A binder for this site on a sporulation protein from Candidatus Avoscillospira faced a problem of mixed chemistry. Along its strands and loops, hydrophobic side chains lay among acids and arginines, with backbone groups available for hydrogen bonding. The nonpolar patches had to be covered while their polar neighbors were accommodated.

Target sequence, possibly a single domain: MNKARELLAEVAEKMELPADLAAGLPTMELCGFREFSMEPHGGLVEYDRARVSIESTLGRVTVLGEDLIIRRMNRQRITVAGQLRAVELAGDGHG

Starting nanobody: DVQLVESGGGLVQPGGSLRLSCAASESISDILVMAWYRQGPGEQRELVAVILSDGFTSYADSVKGRFTISRDNAKNMVYLLMSNLRPEDTAVYYCNRDARPPWGQGTQVTVSS

Folding the sequences together gives this model.
């Protein structure tokens, strides 16, 4: 655990930010070109066979591909399977 | 294949409520993701609400707080309770599993004063 995460948690507490906003950053995993996983997640925003968009504390994450399906999903983790082409990270416009 | 039939649409005034129903031809107990989508005039189909087999729900921002998705696995039914309807909610609403074709005929919801 690095000092940046500790500082972020401390700032969120002192600024009275919601606990969910100060939650840990999402971890994302790719298994070849076949699976994308993310934990935690903020829920689905788009879901079709070419495009799956998932909210996160960093903004919207969009998986692009073919024959996409959600293989596993619970409150903490989501796994998208199919022929993955791209993952777009729609964070702040600065980076 | 599971067949899904949507019903319950209609004409309603702004601020009104409707409950959509989705009847499945087979058990939905093992279907991980059931969802409602909608397609407005000249628009692409968009996700509205999702319910997982364990009861977790997720909503599009445009309907959060106004719509409630639920499922009754014993009756093989999925519902969408729509409250405080607005003209921009006018669309054909579709029930679907895992975003798979074929899509049903949908049920028309028209919100007009």
């Amino acid at each position: 655990m690095n000092k940046a995460r500790e500082l972020l948690a401390e700032v969120a507490e002192k600024m009275e930010l919601p606990a969910d906003l100060a939650a840990g950053l999402p971890t994302m995993e790719l298994c070849g070109f076949r699976e994308f996983s993310m934990e935690p997640h903020g829920g689905l925003v788009e879901y079709d066979r070419a495009r799956v968009s998932i909210e996160s504390t960093l903004g919207r994450v969009t998986v692009l591909g073919e024959d996409l399906i959600i293989r596993r999903m619970n409150r903490q983790r989501i796994t998208v399977a199919g022929q993955l082409r791209a993952v777009e990270l729609a964070g702040d416009g600065h980076g | 294949d599971v067949q899904l039939v949507e019903s319950g649409g209609g004409l309603v005034q702004p601020g009104g409520s409707l409950r959509l129903s989705c009847a499945a031809s087979e058990s939905i107990s093992d279907i991980l993701v059931m969802a409602w989508y909608r397609q407005g005039p000249g628009e692409q189909r968009e996700l509205v609400a999702v319910i997982l087999s364990d009861g977790f729900t997720s909503y599009a921002d445009s309907v959060k707080g106004r719509f409630t998705i639920s499922r009754d696995n014993a009756k093989n039914m999925v519902y969408l309770l729509m409250s405080n309807l607005r003209p921009e909610d006018t669309a054909v609403y579709y029930c679907n599993r895992d975003a798979r074709p074929p899509w049903g005929q949908g049920t028309q919801v028209t919100v007009s004063s």

All structures and binding outcomes here were computed rather than measured. Residues are numbered sequentially along each chain, not by an antibody scheme. Every mutation was in the nanobody, and each mutant was made from and compared with the parent, the best design up to that point.

## Mutant 1: CDR2 and CDR3

In L52F+D98G+A99S, the original Leu52 had rested on target Met73, Asp98 on target Ile69, and Ala99 on target Tyr47 and Asp48. The mutant was predicted to behave as a binder equivalent to the parent, which was retained.

Phe52 reached further, to target Ile70 and Arg72, and Ser99 hydrogen-bonded to the target's Tyr47 backbone. Gly98 made only glancing contact, however, and binder Val33 lost target Ile70. Gains and losses may have canceled.

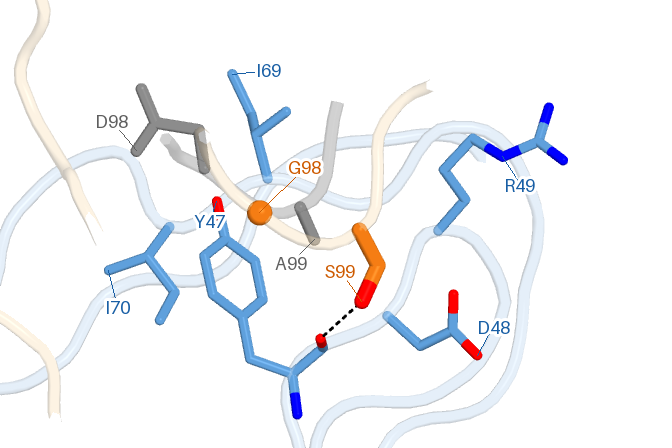
A99S and D98G near target Tyr47, Asp48, Arg49 and Ile69, with old side chains gray, new ones orange and target residues blue. Only one of the repeated predictions is pictured each time, with dashes for its possible hydrogen bonds; the text follows the consensus of the predictions, so the two can differ.

## Mutant 2: positions 56, 59 and 98

F56L+Y59W+D98S replaced Phe56, which lay against target His41, Met73 and Arg75; Tyr59, which grazed target Leu44; and Asp98, beside target Ile69. Set against the target, the mutant showed a predicted loss in affinity and was discarded.

No reliable pose emerged. Removing the ring at 56 was a plausible cause, but the three mutations could not be separated.

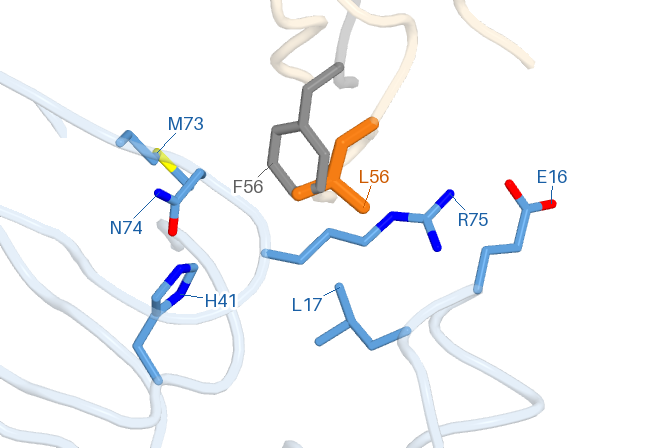
F56L with target His41, Met73, Asn74 and Arg75.

## Mutant 3: all three CDRs

L32I+S58N+D98Q altered Leu32, on target Arg72; Ser58, hydrogen-bonded to the target's Leu44 backbone; and Asp98, on target Ile69. For this mutant the predicted affinity improved, and it became the parent.

Asn58 kept the backbone bond while adding contact with target Gly43, Leu44 and Met73. Gln98 lay against target Tyr47 and Arg49 and bonded to the target's Leu68 backbone, and binder Arg100 now touched target Arg49. Ile32 only brushed the surface. The amides may have helped by combining reach with hydrogen bonding, though no mutation was tested alone.

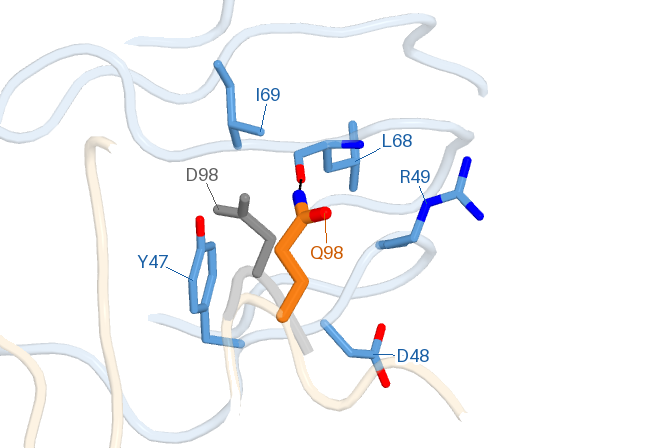
D98Q near target Tyr47, Arg49, Leu68 and Ile69, with the old binder laid onto the new pose.

## Mutant 4: position 100

R100S shortened a CDR3 arginine that lay against the target's Arg49, another positive charge. The mutant behaved as an improved binder in the predictions and was carried forward.

Ser100 hydrogen-bonded to that same arginine. Nearby, binder Ala99 gained contact with target Tyr47 as Gln98 ceased to rest on it. Exchanging a like-charge encounter for a small, neutral hydrogen-bond partner probably explained the gain.

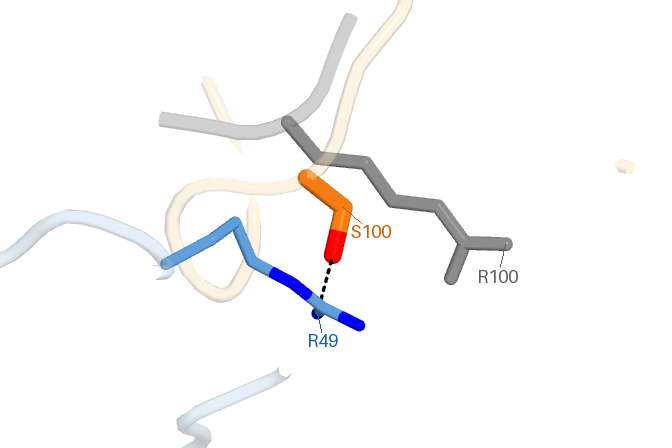
R100S beside target Arg49, with the old binder laid onto the new pose.

## Mutant 5: the two amides

Before N58Y+Q98D, Asn58 had touched target Gly43 and Leu44 and bonded to the latter's backbone, while Gln98 made a backbone hydrogen bond to target Tyr47. The computed result was a large loss in affinity, and the parent stood.

The complex could not be modeled with confidence. Aspartate at 98 had been accommodated in the starting design, so suspicion fell more on tyrosine, perhaps too bulky to sit so near the target's main chain.

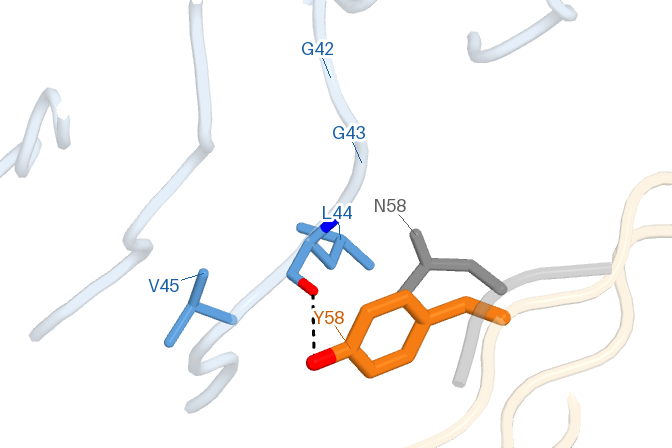
N58Y with target Gly42, Gly43, Leu44 and Val45.

## Mutant 6: an amide at 56

F56Q put a polar side chain in place of the CDR2 ring resting on target Met73 and Arg75. Predicted affinity declined steeply, and the mutation was dropped.

No dependable pose was found, but the loss could be assigned to this one position. An aromatic face can pack on methionine and interact favorably with arginine's positive charge, and a flexible amide presumably replaced neither function.

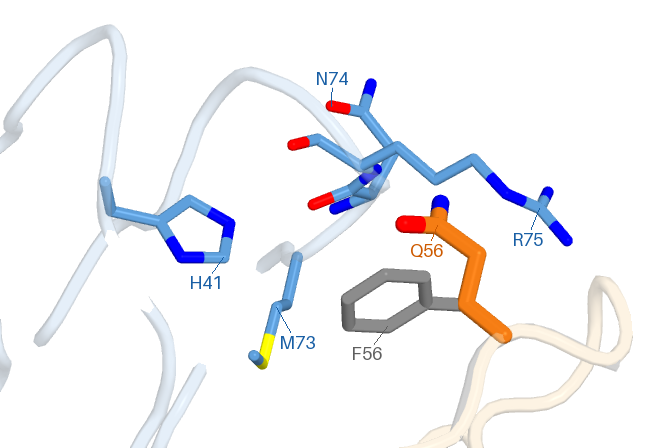
F56Q near target His41, Met73, Asn74 and Arg75, with the mutant laid onto the earlier design's pose.

## Mutant 7: positions 99 and 100

A99W+S100Q enlarged Ala99, which sat on target Tyr47 and Asp48, and Ser100, the partner of target Arg49. The mutant was predicted to be a severely compromised binder and was set aside.

Its placement was uncertain. Tryptophan may not have fitted where a methyl group had, although glutamine could also have disturbed the bond to the arginine.

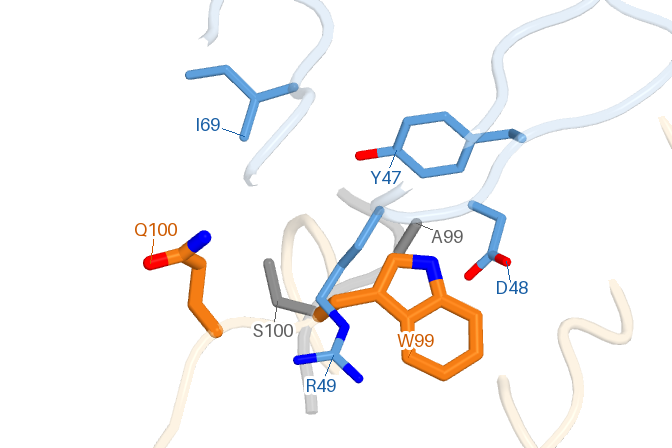
A99W and S100Q with target Tyr47, Asp48, Arg49 and Ile69.

## Mutant 8: a branched chain at 56

F56I exchanged the ring on target Met73 and Arg75 for an aliphatic group. Modeled against the target, it gave a large loss in affinity and was not kept.

Again there was no trustworthy pose. With both isoleucine and glutamine disfavored, the position appeared to need more than hydrophobicity, most likely a broad, flat surface.

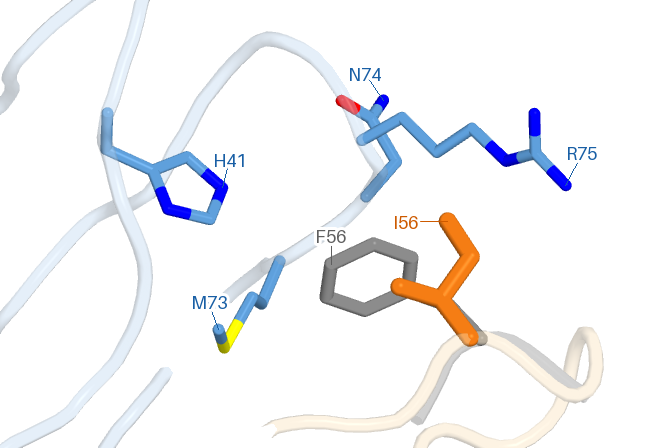
F56I with target His41, Met73, Asn74 and Arg75.

## Mutant 9: CDR1 and CDR2

I31V+L52M changed Ile31, which had no persistent contact with the target, and Leu52, which touched target Met73. Here the predicted affinity improved, giving a new parent.

Val31 likewise made no lasting contact, whereas Met52 spanned target Ile70, Arg72 and Met73. Its longer, flexible chain probably fitted this patch more fully than leucine, though an indirect contribution from Val31 could not be excluded.

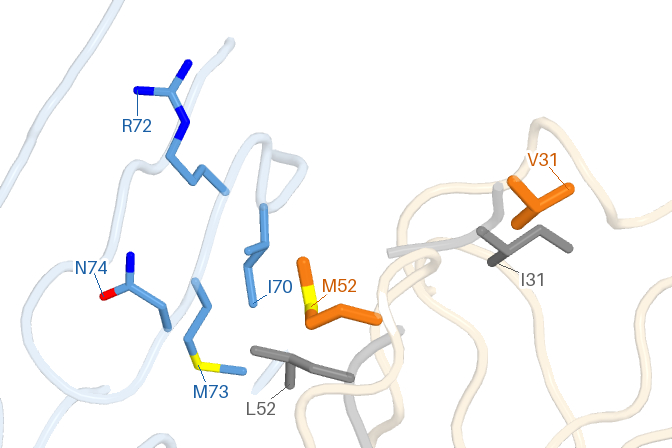
L52M and I31V, with target Ile70, Arg72, Met73 and Asn74.

## Mutant 10: two valines and a glutamine

V33Y+V50T+Q98F replaced Val33, on target Tyr47 and Ile70; Val50, on target Leu44; and Gln98, now only skimming target Tyr47, Arg49 and Ile69. The mutant behaved as a badly compromised binder in the calculations and was rejected.

No convincing complex formed. Either new ring could have crowded the interface, and threonine would have put a hydroxyl near a hydrophobic partner, but the cause remained unresolved.

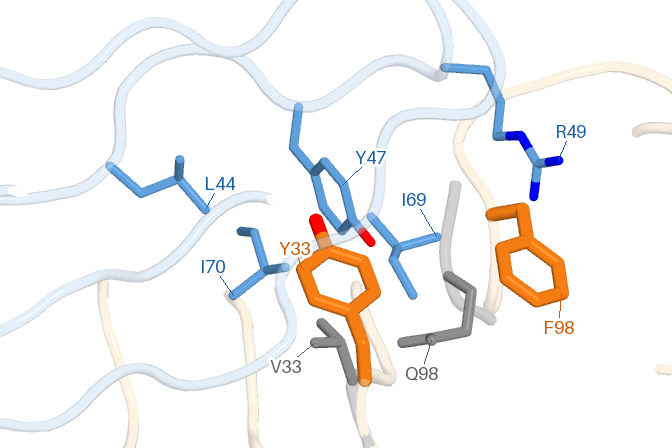
V33Y and Q98F near target Leu44, Tyr47, Arg49, Ile69 and Ile70, with the mutant laid onto the earlier design's pose.

## Mutant 11: positions 32 and 56

I32L+F56A reverted Ile32, which rested on target Arg71 in this parent, and truncated Phe56, which covered target Met73, Asn74 and Arg75. The prediction was a large loss in affinity, so neither mutation was kept.

Leu32 touched both target Arg71 and Arg72, but Ala56 merely grazed target Arg75, and binder Asn58 stopped packing against target Leu44. Given the single mutations at 56, the missing ring was the likelier cause.

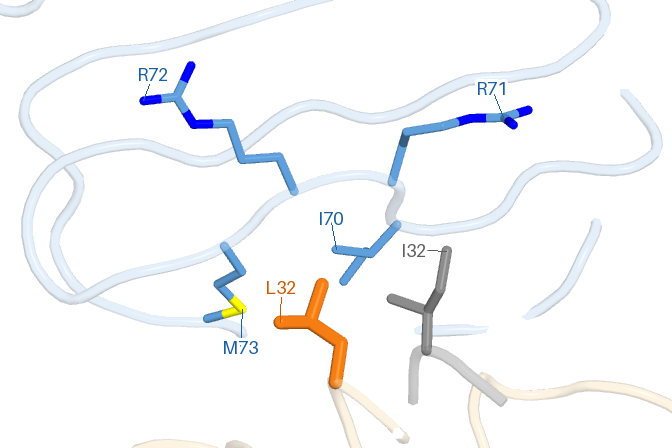
I32L with target Ile70, Arg71, Arg72 and Met73.

## Mutant 12: a ring and an acid in CDR3

A99Y+S100D acted on Ala99, against target Tyr47 and Asp48, and Ser100, bonded to target Arg49. For this mutant the predicted affinity fell sharply, leaving the parent in place.

Tyr99 lay on target Asp67, Leu68 and Ile69 instead of alanine's partners. Asp100 scarcely reached target Arg49 despite their opposite charges. The larger side chain may have displaced the loop from the position a salt bridge required.

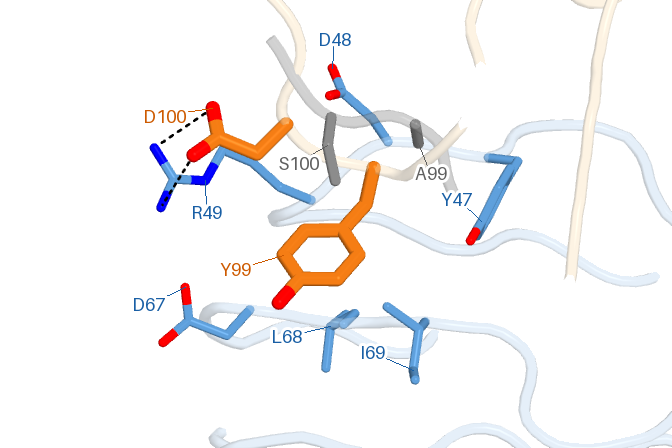
A99Y and S100D with target Tyr47, Asp48, Arg49, Asp67, Leu68 and Ile69.

## Mutant 13: positions 56 and 100

F56Y+S100R added a hydroxyl to the ring on target Met73, Asn74 and Arg75, and restored arginine where Ser100 had bonded to target Arg49. The mutant was predicted to bind about as well as the parent and did not replace it.

Tyr56 preserved the ring's contacts and bonded to the target's Asn74 backbone. Arg100 lay against target Arg49 and Asp67 and bonded to the backbone of target Asp67 and Leu68. These new bonds may have offset the like-charge penalty.

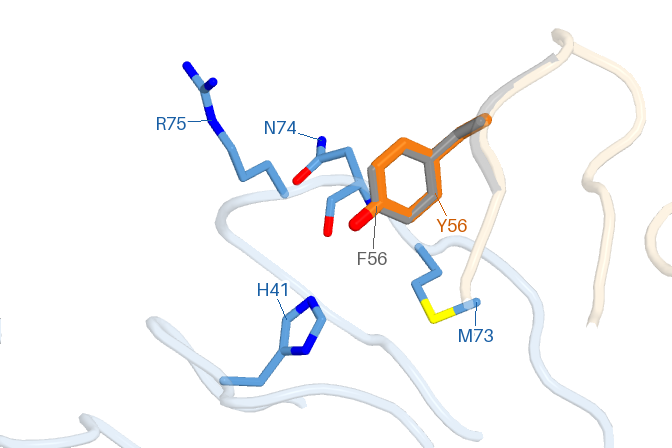
F56Y with target His41, Met73, Asn74 and Arg75.

## Mutant 14: an acid at 99

A99E lengthened and charged the side chain that sat on target Tyr47 and Asp48. Assessed against the target, it showed a large predicted loss in affinity and was discarded.

Glu99 gave up the tyrosine and touched only target Asp48, another acid. Repulsion may have contributed, but mutants bearing neutral tryptophan or tyrosine here had also fared badly, suggesting that size mattered too.

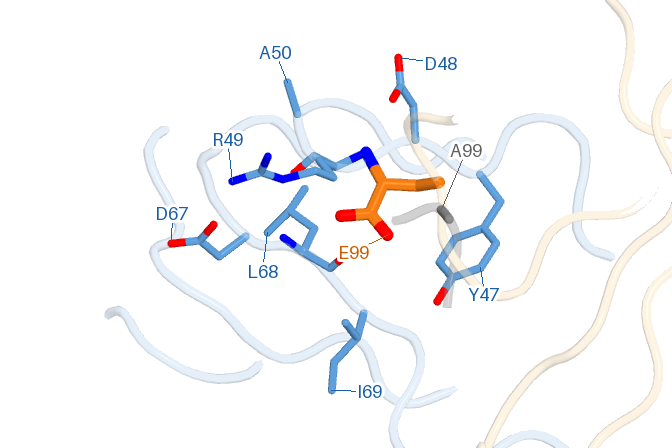
A99E with target Tyr47, Asp48, Arg49, Asp67 and Ile69.

## Mutant 15: positions 52, 58 and 100

M52L+N58H+S100R replaced Met52, across target Ile70, Arg72 and Met73; Asn58, on target Leu44 and Met73; and Ser100, bonded to target Arg49. Predicted affinity declined markedly, and the parent was retained.

His58 kept the bond to the target's Leu44 backbone, but Leu52 reached only target Met73 and binder Val50 lost target Leu44. Arg100 again met target Arg49, while bonding to the target's Asp67 backbone. Thinner packing and renewed repulsion probably outweighed a new contact between binder Gln98 and target Ile69.

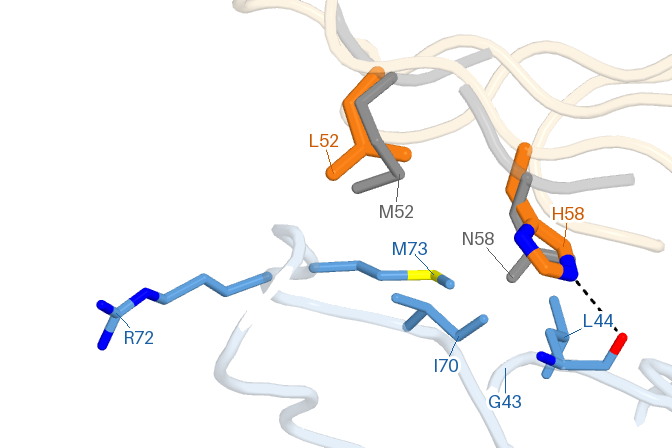
N58H and M52L with target Gly43, Leu44, Ile70, Arg72 and Met73.

## Mutant 16: a pair in CDR2

M52P+F56M changed Met52, on target Ile70, Arg72 and Met73, and Phe56, on target Met73, Asn74 and Arg75. The mutant was modeled as a compromised binder and was not adopted.

Pro52 retained only target Met73, Met56 only target Arg75, and binder Asn58 no longer packed on the target. Binder Leu47 and Gln98 gained contacts, apparently too little to compensate for the reduced coverage by CDR2.

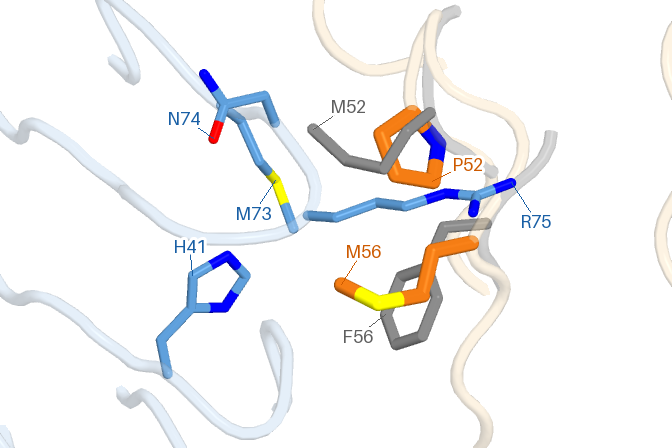
F56M and M52P near target His41, Met73, Asn74 and Arg75, with the old binder laid onto the new pose.

## Mutant 17: two rings and a glycine

M52F+N58F+Q98G altered Met52, on target Ile70, Arg72 and Met73; Asn58, bonded to the target's Leu44 backbone; and Gln98, in light contact near target Ile69. The computed outcome was a large loss in affinity, and the parent stood.

No reliable pose was obtained. Phe52 and Gly98 had been tolerated together in mutant 1, which pointed tentatively to Phe58, a large ring unable to hydrogen-bond.

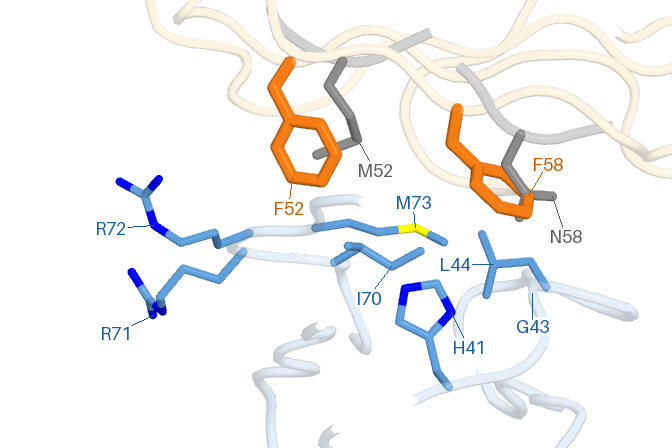
N58F and M52F with target Gly43, Leu44, Ile70, Arg72 and Met73.

## What the target asked of a binder

The best design was mutant 9, carrying I31V+L32I+L52M+S58N+D98Q+R100S. It was predicted to bind far better than the starting nanobody, through a confidently modeled interface.

Final sequence: DVQLVESGGGLVQPGGSLRLSCAASESISDVIVMAWYRQGPGEQRELVAVIMSDGFTNYADSVKGRFTISRDNAKNMVYLLMSNLRPEDTAVYYCNRQASPPWGQGTQVTVSS

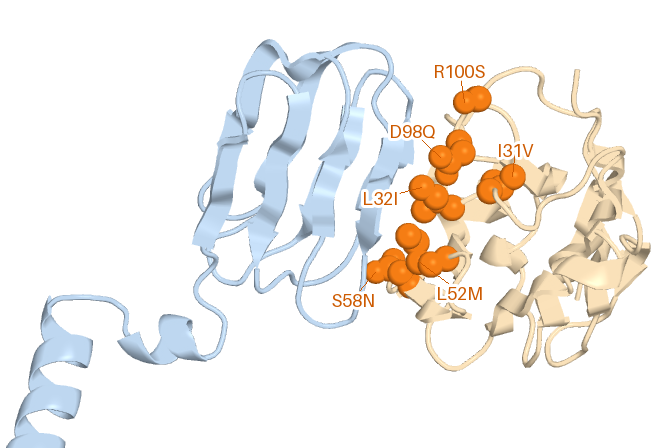
The final complex, with the target pale blue, the binder pale orange and side chains that differ from the start as orange spheres.

In the binder's CDR2, the predictions favored an aromatic ring at 56 over target Met73, Asn74 and Arg75, and a long hydrophobic chain at 52 across target Ile70, Arg72 and Met73. At 58 they favored a compact polar group bonding to the target's Leu44 backbone. In CDR3 they favored a small residue at 99 against target Tyr47 and Asp48, and serine at 100 facing target Arg49.

Around these, binder Val33 covered target Tyr47 and Ile70, and binder Leu47 and Val50 covered target Leu44. Binder Ile32 rested on target Arg71, and binder Tyr37 bonded to the target's Tyr47 backbone. None of these was mutated alone, so their requirements were less certain.

The predictions argued most directly against losing the ring at 56 or placing glutamate at 99. Evidence from combined mutations also discouraged large rings at 58 or 99 and a shorter chain at 52. Arginine at 100 was generally disfavored, and matched the serine parent only when accompanied by Tyr56 and additional backbone hydrogen bonds.